Reading a binder surface on a lipocalin-like protein

The target is a lipocalin-like protein from Flavobacterium, and the binder is a 64-residue minibinder. The surface it covers combines a greasy patch with a rim of charged side chains. All structures and outcomes here are computed, not measured, so experiments could show different binding effects.

Target sequence: MNNLKITFLLLFILTNLKSVAQNSNAEKILGCWIFKELQFSEQVDFAEELNKNAKNTVVCFTPDGNFTNTKSGVESNKINGTYKISEDGKTIIQKSDISSENEDESAEIHSIDDKLLVFKLEFGKMVFERK

Starting design: MEILFFFRLILRDEKYRVYLLEYLSDENGGIRYALIVIDENGKLRFYYSDDEDELEEIAEEAVQ

This is the structural model for those sequences.
Amino acid sequence: MNNLKITFLLLFILTNLKSVAQNSNAEKILGCWIFKELQFSEQVDFAEELNKNAKNTVVCFTPDGNFTNTKSGVESNKINGTYKISEDGKTIIQKSDISSENEDESAEIHSIDDKLLVFKLEFGKMVFERK
Amino acid sequence: MEILFFFRLILRDEKYRVYLLEYLSDENGGIRYALIVIDENGKLRFYYSDDEDELEEIAEEAVQ
């Protein structure tokens, strides 16, 4: 009898510990992020102008699976859409309202912490700062 | 579609990846288009133009 109660309690604790210990990019990505920098893997002559024009871009992710992108901080350039995080947490998949029909966009999530959101690209890294 | 927010993948084959970016240029006050061409060795080449037709020609020549 006592062994059965102990076994049940241990299963309950282990199940809860797994849930608490799981660190999910789906939770960390929530909120708003300000564009900081597109870091090219090599030097490019238009990088400074491109980064200047992307300044003040804000992207927001909500728990209901929606995102917004206010390009260059200009409200008239605001784009809406939906997003998902892959099960392994390493990929974001987005579909904007202005995309071609049936086209999803995806990127690798390099890292998310309290301050930075970093996407890995074939030609560099895109860095956002938590707003 | 593999890239978010500022650019699109417009060509992908065994040898090349080509990304298109659009941005507002302070210099001409209009839209500027940039291409990022990545070859099979990961080498980057960069082009830009204010004219979409010119950019298409550049993209075609860049991937031979």

The greasy part of the target's surface includes F35, F40, F46, L50, L121, F123 and M126. Around it lie acids such as E49, E103, D104, E105 and E122, along with the bases K52 and K71. In the starting design, binder residues F5, F6 and F7 sit against the greasy part, while R17, Y19, Y23, D26 and R32 reach charged residues. Each variant below changes the working design, which is replaced only when a variant is predicted to bind better.

1. What happens when strand 1 of the binder takes F7P and strand 2 takes S25D? Result: the pair is predicted to be harmful, and the working design stays. P7 still touches target L121 and F123 but loses M126. D25 gives up the serine's hydrogen bond to target E49 and puts a negative charge near that acid. Repulsion there may contribute, but the pose also shifts and the two mutations are not separated.

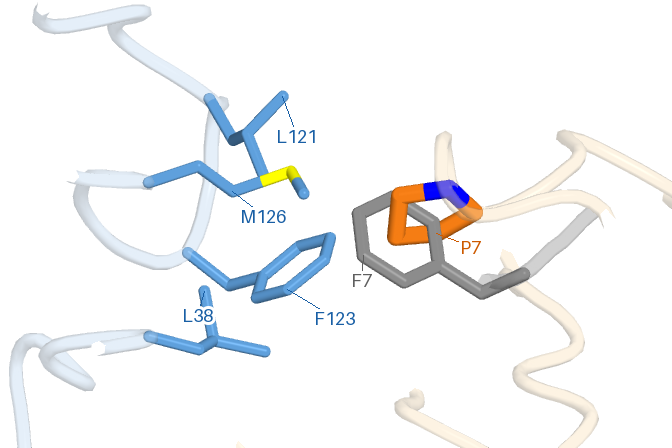
Close-up of F7P, with the old side chain gray, the new one orange, and target residues L38, L121, F123 and M126 blue. Throughout, dashed lines are the polar contacts of just the one model drawn; the text goes by what most predictions agree on, which may be fewer bonds.

2. How does the binder respond to F5R, in the loop before strand 1? Result: the mutation is predicted to be harmless, with binding about the same, and the working design is kept. F5 packs on target V59, F119, M126 and F128, whereas R5 packs on I79. The pose shifts, and binder M1 and E2 gain backbone hydrogen bonds to E105 and N69. These new contacts may offset the lost greasy ones.

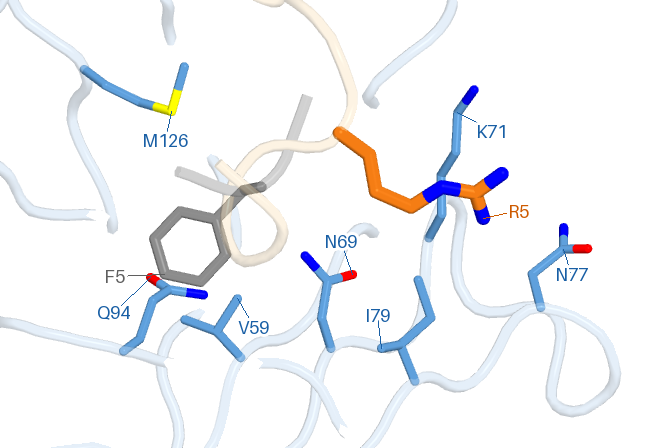
Close-up of F5R, with target residues V59, N69, K71, N77, I79, Q94 and M126.

3. Does binding change with F7Y on strand 1 and K43R on strand 4? Result: computed binding stays about level, so the working design does not change. Y7 keeps target L121 and F123 but loses M126, and binder L21 picks up F40 and F123. Tyrosine is still a large aromatic, which may be why little is lost. Residue 43 has no steady target contact before or after.

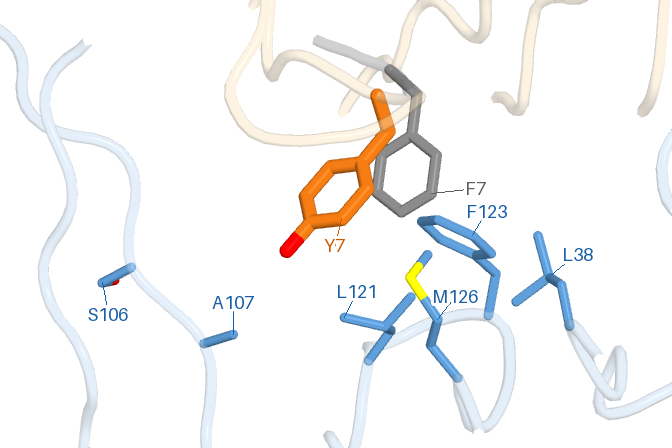
Close-up of F7Y, with target residues L38, S106, A107, L121, F123 and M126.

4. On strand 2, what does L24N do? Result: this variant is predicted to bind about as well as the working design, which remains in place. L24 makes a backbone hydrogen bond to target N53, and N24 has only light contact with E49 and N53. That single bond seems to matter little to the prediction.

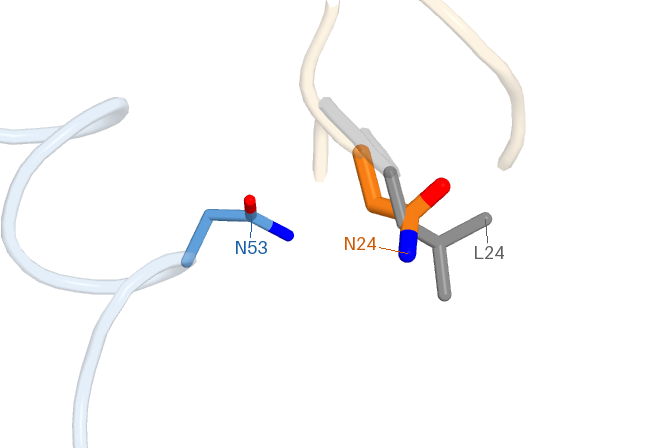
Close-up of L24N, with target residue N53.

5. What if F7M on strand 1 is combined with Y19D on strand 2? Result: computed binding goes down, and the working design stands. M7 keeps target F123 but loses L121 and M126. Y19 had packed on F123 and hydrogen-bonded to E122, while D19 holds no steady contact. An acid is a poor replacement beside E122, though the pose shifts and the pair hides each mutation's share.

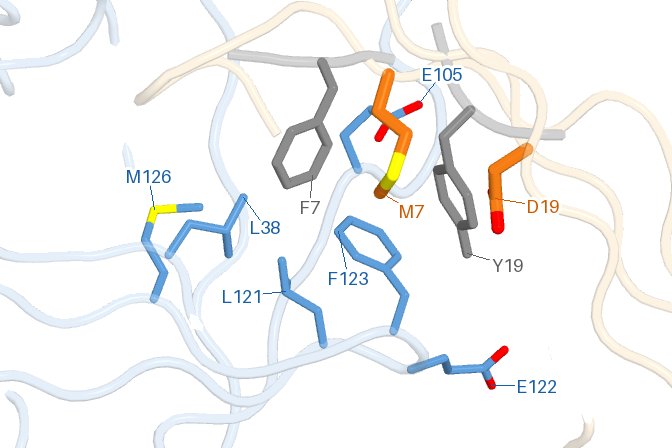
Close-up of F7M and Y19D, with target residues L38, E105, L121, E122, F123 and M126.

6. How do F7W on strand 1 and F46Y on strand 4 fare together? Result: the pair is predicted to be helpful, and this variant becomes the working design. W7 keeps target L121, F123 and M126 and adds A107. Y46 gives up F40 but still packs on V44 and F46, and it gains packing and hydrogen bonds at D45. A larger aromatic at one site and a new polar group at the other could both help, but their shares are unknown.

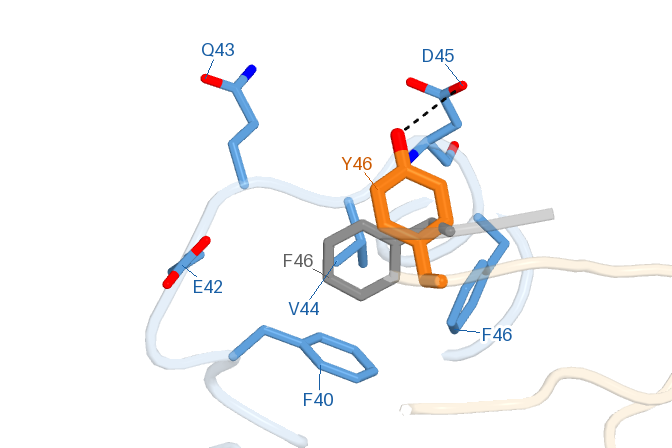
Close-up of F46Y, with target residues F40, E42, Q43, V44, D45 and F46.

7. Would E22Q and S25Y, both on strand 2, alter the new working design's binding? Result: the pair is predicted to be harmless, with no real change, and the working design carries on. Q22 loses the salt bridge that E22 makes with target K71, as expected when a charge is removed. Y25 loses the hydrogen bond to E49 and only brushes N53. The pose shifts, and binder L4 gains packing on T70 and K71, which may compensate.

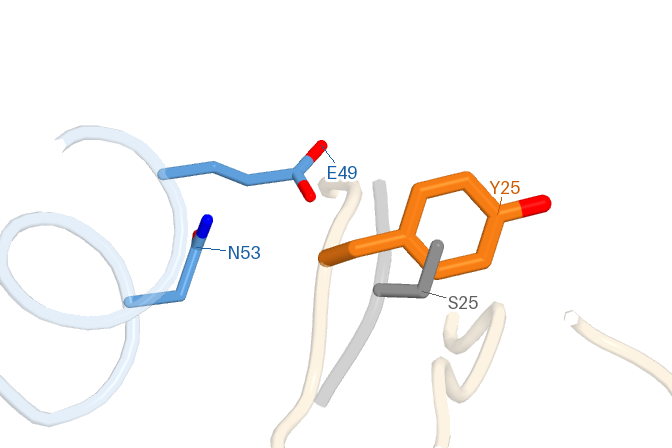
Close-up of S25Y, with target residues E49 and N53.

8. What follows from Y23R, on strand 2? Result: this variant is predicted to bind far worse, so the working design is retained. Y23 packs on target F46, E49 and L50. R23 loses all three and has only slight contact with N53 and K71. The likely reason is the loss of an aromatic ring from a partly greasy site, with a positive charge now near K71. The pose also shifts, and binder Y46 loses its hydrogen bonds at D45.

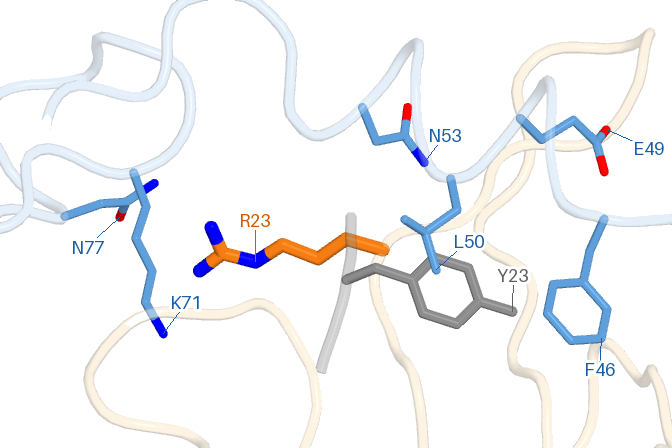
Close-up of Y23R, with target residues F46, E49, L50, N53, K71 and N77.

9. Near the start of the chain, in the loop, how does E2H score? Result: computed binding is about the same, and the working design is unchanged. Both E2 and H2 touch the target only lightly, at residues including K71, I79 and S96. With so little contact at stake, a small effect is unsurprising.

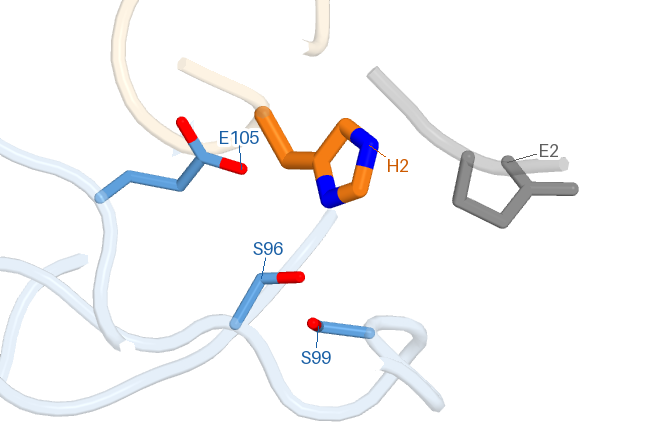
Close-up of E2H, the old binder laid onto the new pose, with target residues S96, S99 and E105.

10. What does R8P do on strand 1? Result: the mutation is predicted to be harmful, and the working design holds its place. R8 packs on target E105, while P8 scarcely meets it. Proline has no positive charge to offer that acid, which may explain part of the drop. The pose shifts as well.

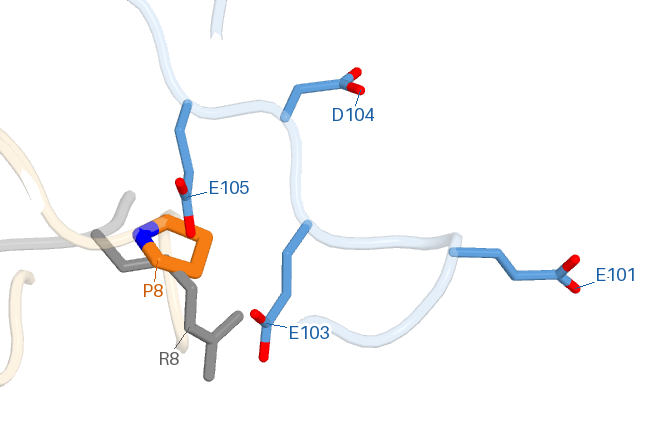
Close-up of R8P, with target residues E101, E103, D104 and E105.

11. What is the effect of L4P in the loop together with F6T on strand 1? Result: computed binding goes up, and the pair is carried forward in a new working design. L4 had only light contact with target N69 and Q94. P4 packs on F35, T57, M126 and F128 and makes a backbone hydrogen bond to N69. T6 gives up F6's packing on A54 and only grazes K71. The gains gather around P4, but the two mutations were never tested apart.

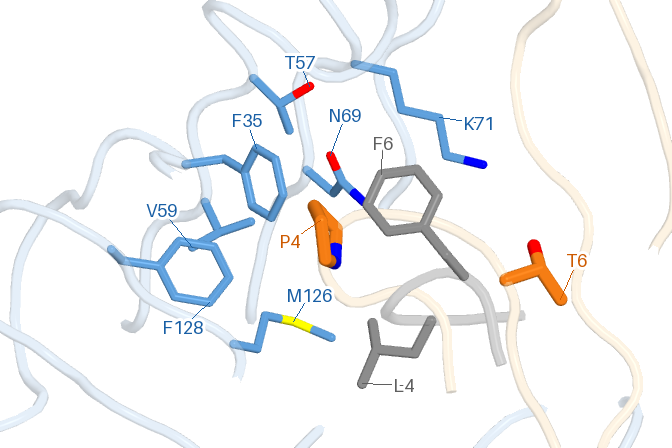
Close-up of L4P and F6T, the old binder laid onto the new pose, with target residues F35, T57, V59, N69, K71, M126 and F128.

12. Can strand 1 accept L9N? Result: this variant is predicted to bind worse, and the working design remains. The contacts do not explain it, since neither L9 nor N9 holds the target steadily, and binder R12 even gains a salt bridge with E122. Perhaps a polar side chain simply suits this position less than a greasy one.

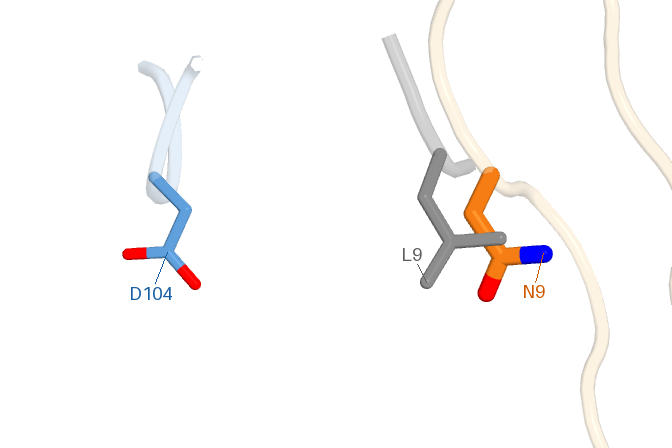
Close-up of L9N, with target residue D104.

13. On strand 4, how do K43I and Y46I behave together? Result: the pair is predicted to be strongly harmful, with binding far worse, and the working design stays. I46 keeps target F46 but loses V44, D45 and the tyrosine's hydrogen bonds. Isoleucine has no polar group to replace them. Residue 43 only skims E42 in either form.

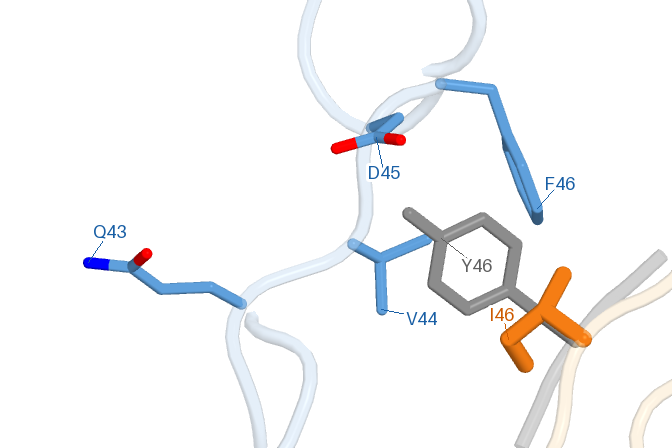
Close-up of Y46I, with target residues Q43, V44, D45 and F46.

14. What happens with S25R on strand 2 and, once more, K43I on strand 4? Result: binding is predicted to be about the same, so the working design is not replaced. R25 loses the hydrogen bond to target E49 and sits near K71, which is also positive. Binder D26 loses its salt bridge with K52, yet T6 gains a hydrogen bond to K71. Since K43I is harmless in this pair, Y46I looks like the main source of the previous loss.

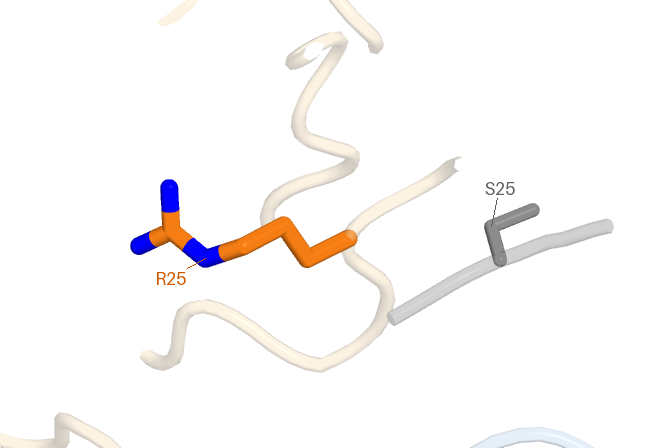
Close-up of S25R, the old binder laid onto the new pose.

15. In the loop, what does I3K bring? Result: the mutation is predicted to be helpful, and it joins the working design. This is surprising from the contacts, because I3 packs on target V59, F61 and F128, while K3 makes only faint contact with K71 and N77. Binder M1 also loses Q94, E105 and S106. Nearby, E2 gains a backbone hydrogen bond to N77, and P4 gains packing on N69 and T70. Those gains may help, but they do not settle the matter.

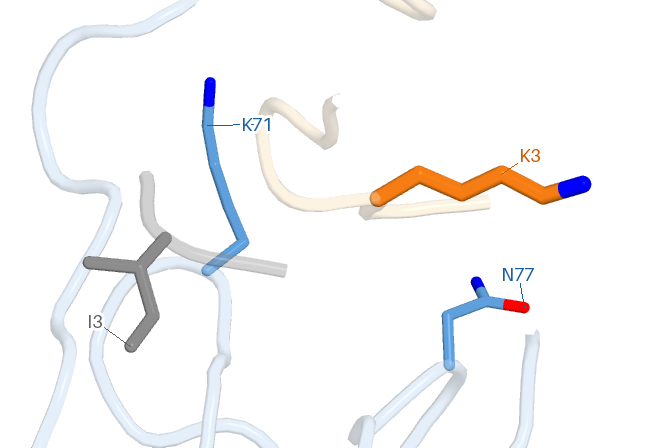
Close-up of I3K, the old binder laid onto the new pose, with target residues K71 and N77.

16. How does the design take E2P in the loop plus L24F on strand 2? Result: computed binding goes down sharply, and the working design is kept. P2 loses the backbone hydrogen bond to target N77 and packs on V59, F119 and F128 instead. F24 keeps the backbone bond to N53. The pose shifts, and P4 loses N69, T70 and K71. The disturbed loop is a plausible cause, though the pair is not separated.

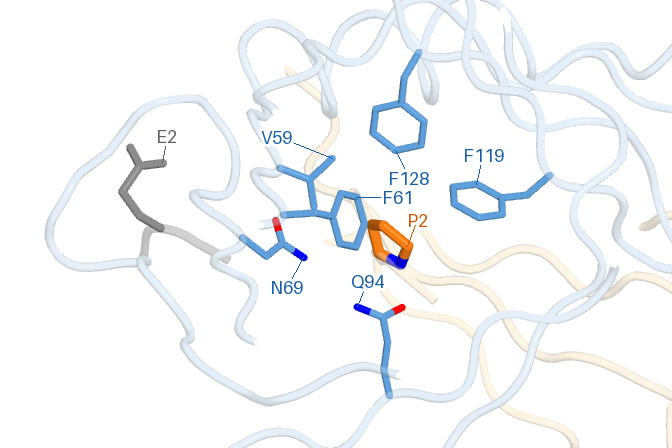
Close-up of E2P, the old binder laid onto the new pose, with target residues V59, F61, N69, Q94, F119 and F128.

17. Do L9M on strand 1 and R32M on strand 3 matter? Result: the pair is predicted to be harmless, and the working design stays put. The backbone of residue 9 trades a hydrogen bond to target E105 for one with D104. M32 loses the salt bridge with E49, having no charge. Methionine is greasy like leucine, which may be why position 9 tolerates it.

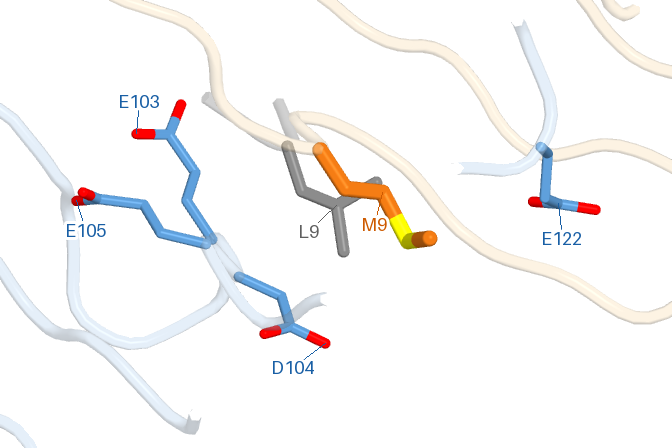
Close-up of L9M, with target residues E103, D104, E105 and E122.

18. What do Y48K on strand 4 and L55I in the helix do? Result: no clear change in binding is predicted, and the working design continues. Y48 packs on target D45 and F46, while K48 forms a salt bridge with D45. One favorable contact may stand in for the other, since lysine's charge is opposite to that of D45. Residue 55 has no steady target contact in either form.

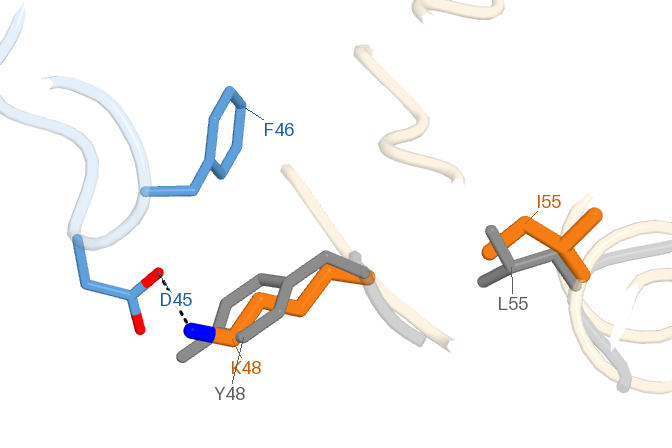
Close-up of Y48K and L55I, with target residues D45 and F46.

19. What comes of R8L on strand 1 with D26H in the loop after strand 2? Result: this variant is predicted to bind far worse, and the working design is left as it was. L8 loses target I98 and E105. H26 loses the salt bridge with K52 and the hydrogen bonds to E49 and N53, keeping only a light touch on N53. Both mutations remove a charge that faces an opposite one, a likely cost, but their shares cannot be told apart.

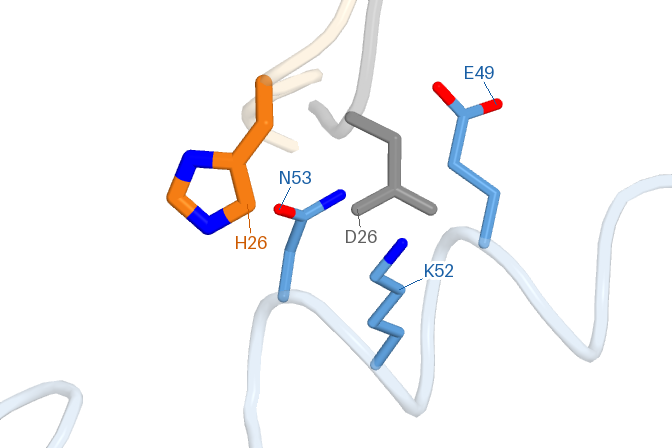
Close-up of D26H, with target residues E49, K52 and N53.

The best design overall is the one set by variant 15. It carries I3K, L4P, F6T, F7W and F46Y, and it is predicted to bind far better than the starting design.

Final design: MEKPFTWRLILRDEKYRVYLLEYLSDENGGIRYALIVIDENGKLRYYYSDDEDELEEIAEEAVQ

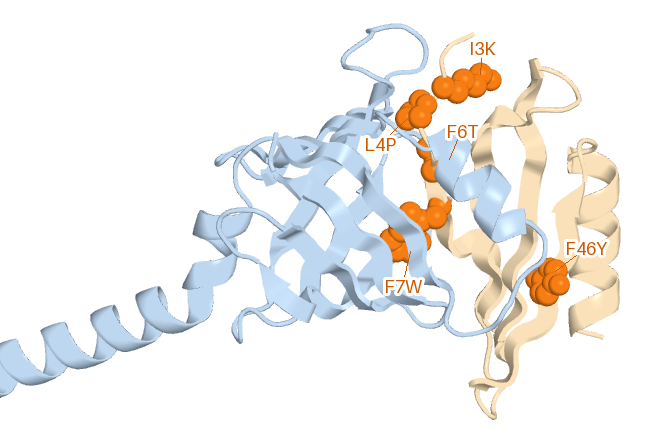
The whole final complex, with the target pale blue, the binder pale orange, and the side chains that differ from the start as orange spheres.

What does this target want from a binder? The predictions favor a large aromatic at binder position 7, facing target L121 and M126. Tryptophan appears in a helpful pair and tyrosine in a harmless one, while proline and methionine appear in harmful pairs. At position 23 they favor tyrosine against F46, E49 and L50, and arginine alone is very costly there. At position 46 they favor tyrosine, which can both pack on F46 and hydrogen-bond at D45; isoleucine is the likely culprit in a very harmful pair.

Charge matters along the rim. Arginine at position 8 suits E105, since proline alone is harmful and leucine belongs to a very harmful pair. D26, facing K52, is worth keeping, though its evidence comes only from that same pair. Position 9 seems to prefer a greasy side chain. In the opening loop, lysine at position 3 helps by itself, for reasons the contacts leave open, and proline at 4 with threonine at 6 helps as a pair.

Other positions are more forgiving. F5R, L24N and E2H are each predicted to be harmless alone, and changes at 22, 32, 43 and 48 appear in harmless pairs. Position 25 accepts tyrosine or arginine in such pairs, but aspartate there, close to E49, comes with a loss. The things to avoid are an added acid beside the target's acids, a charge in place of Y23, and proline at positions 2, 7 or 8, with the caveat that only the one at 8 was tested alone.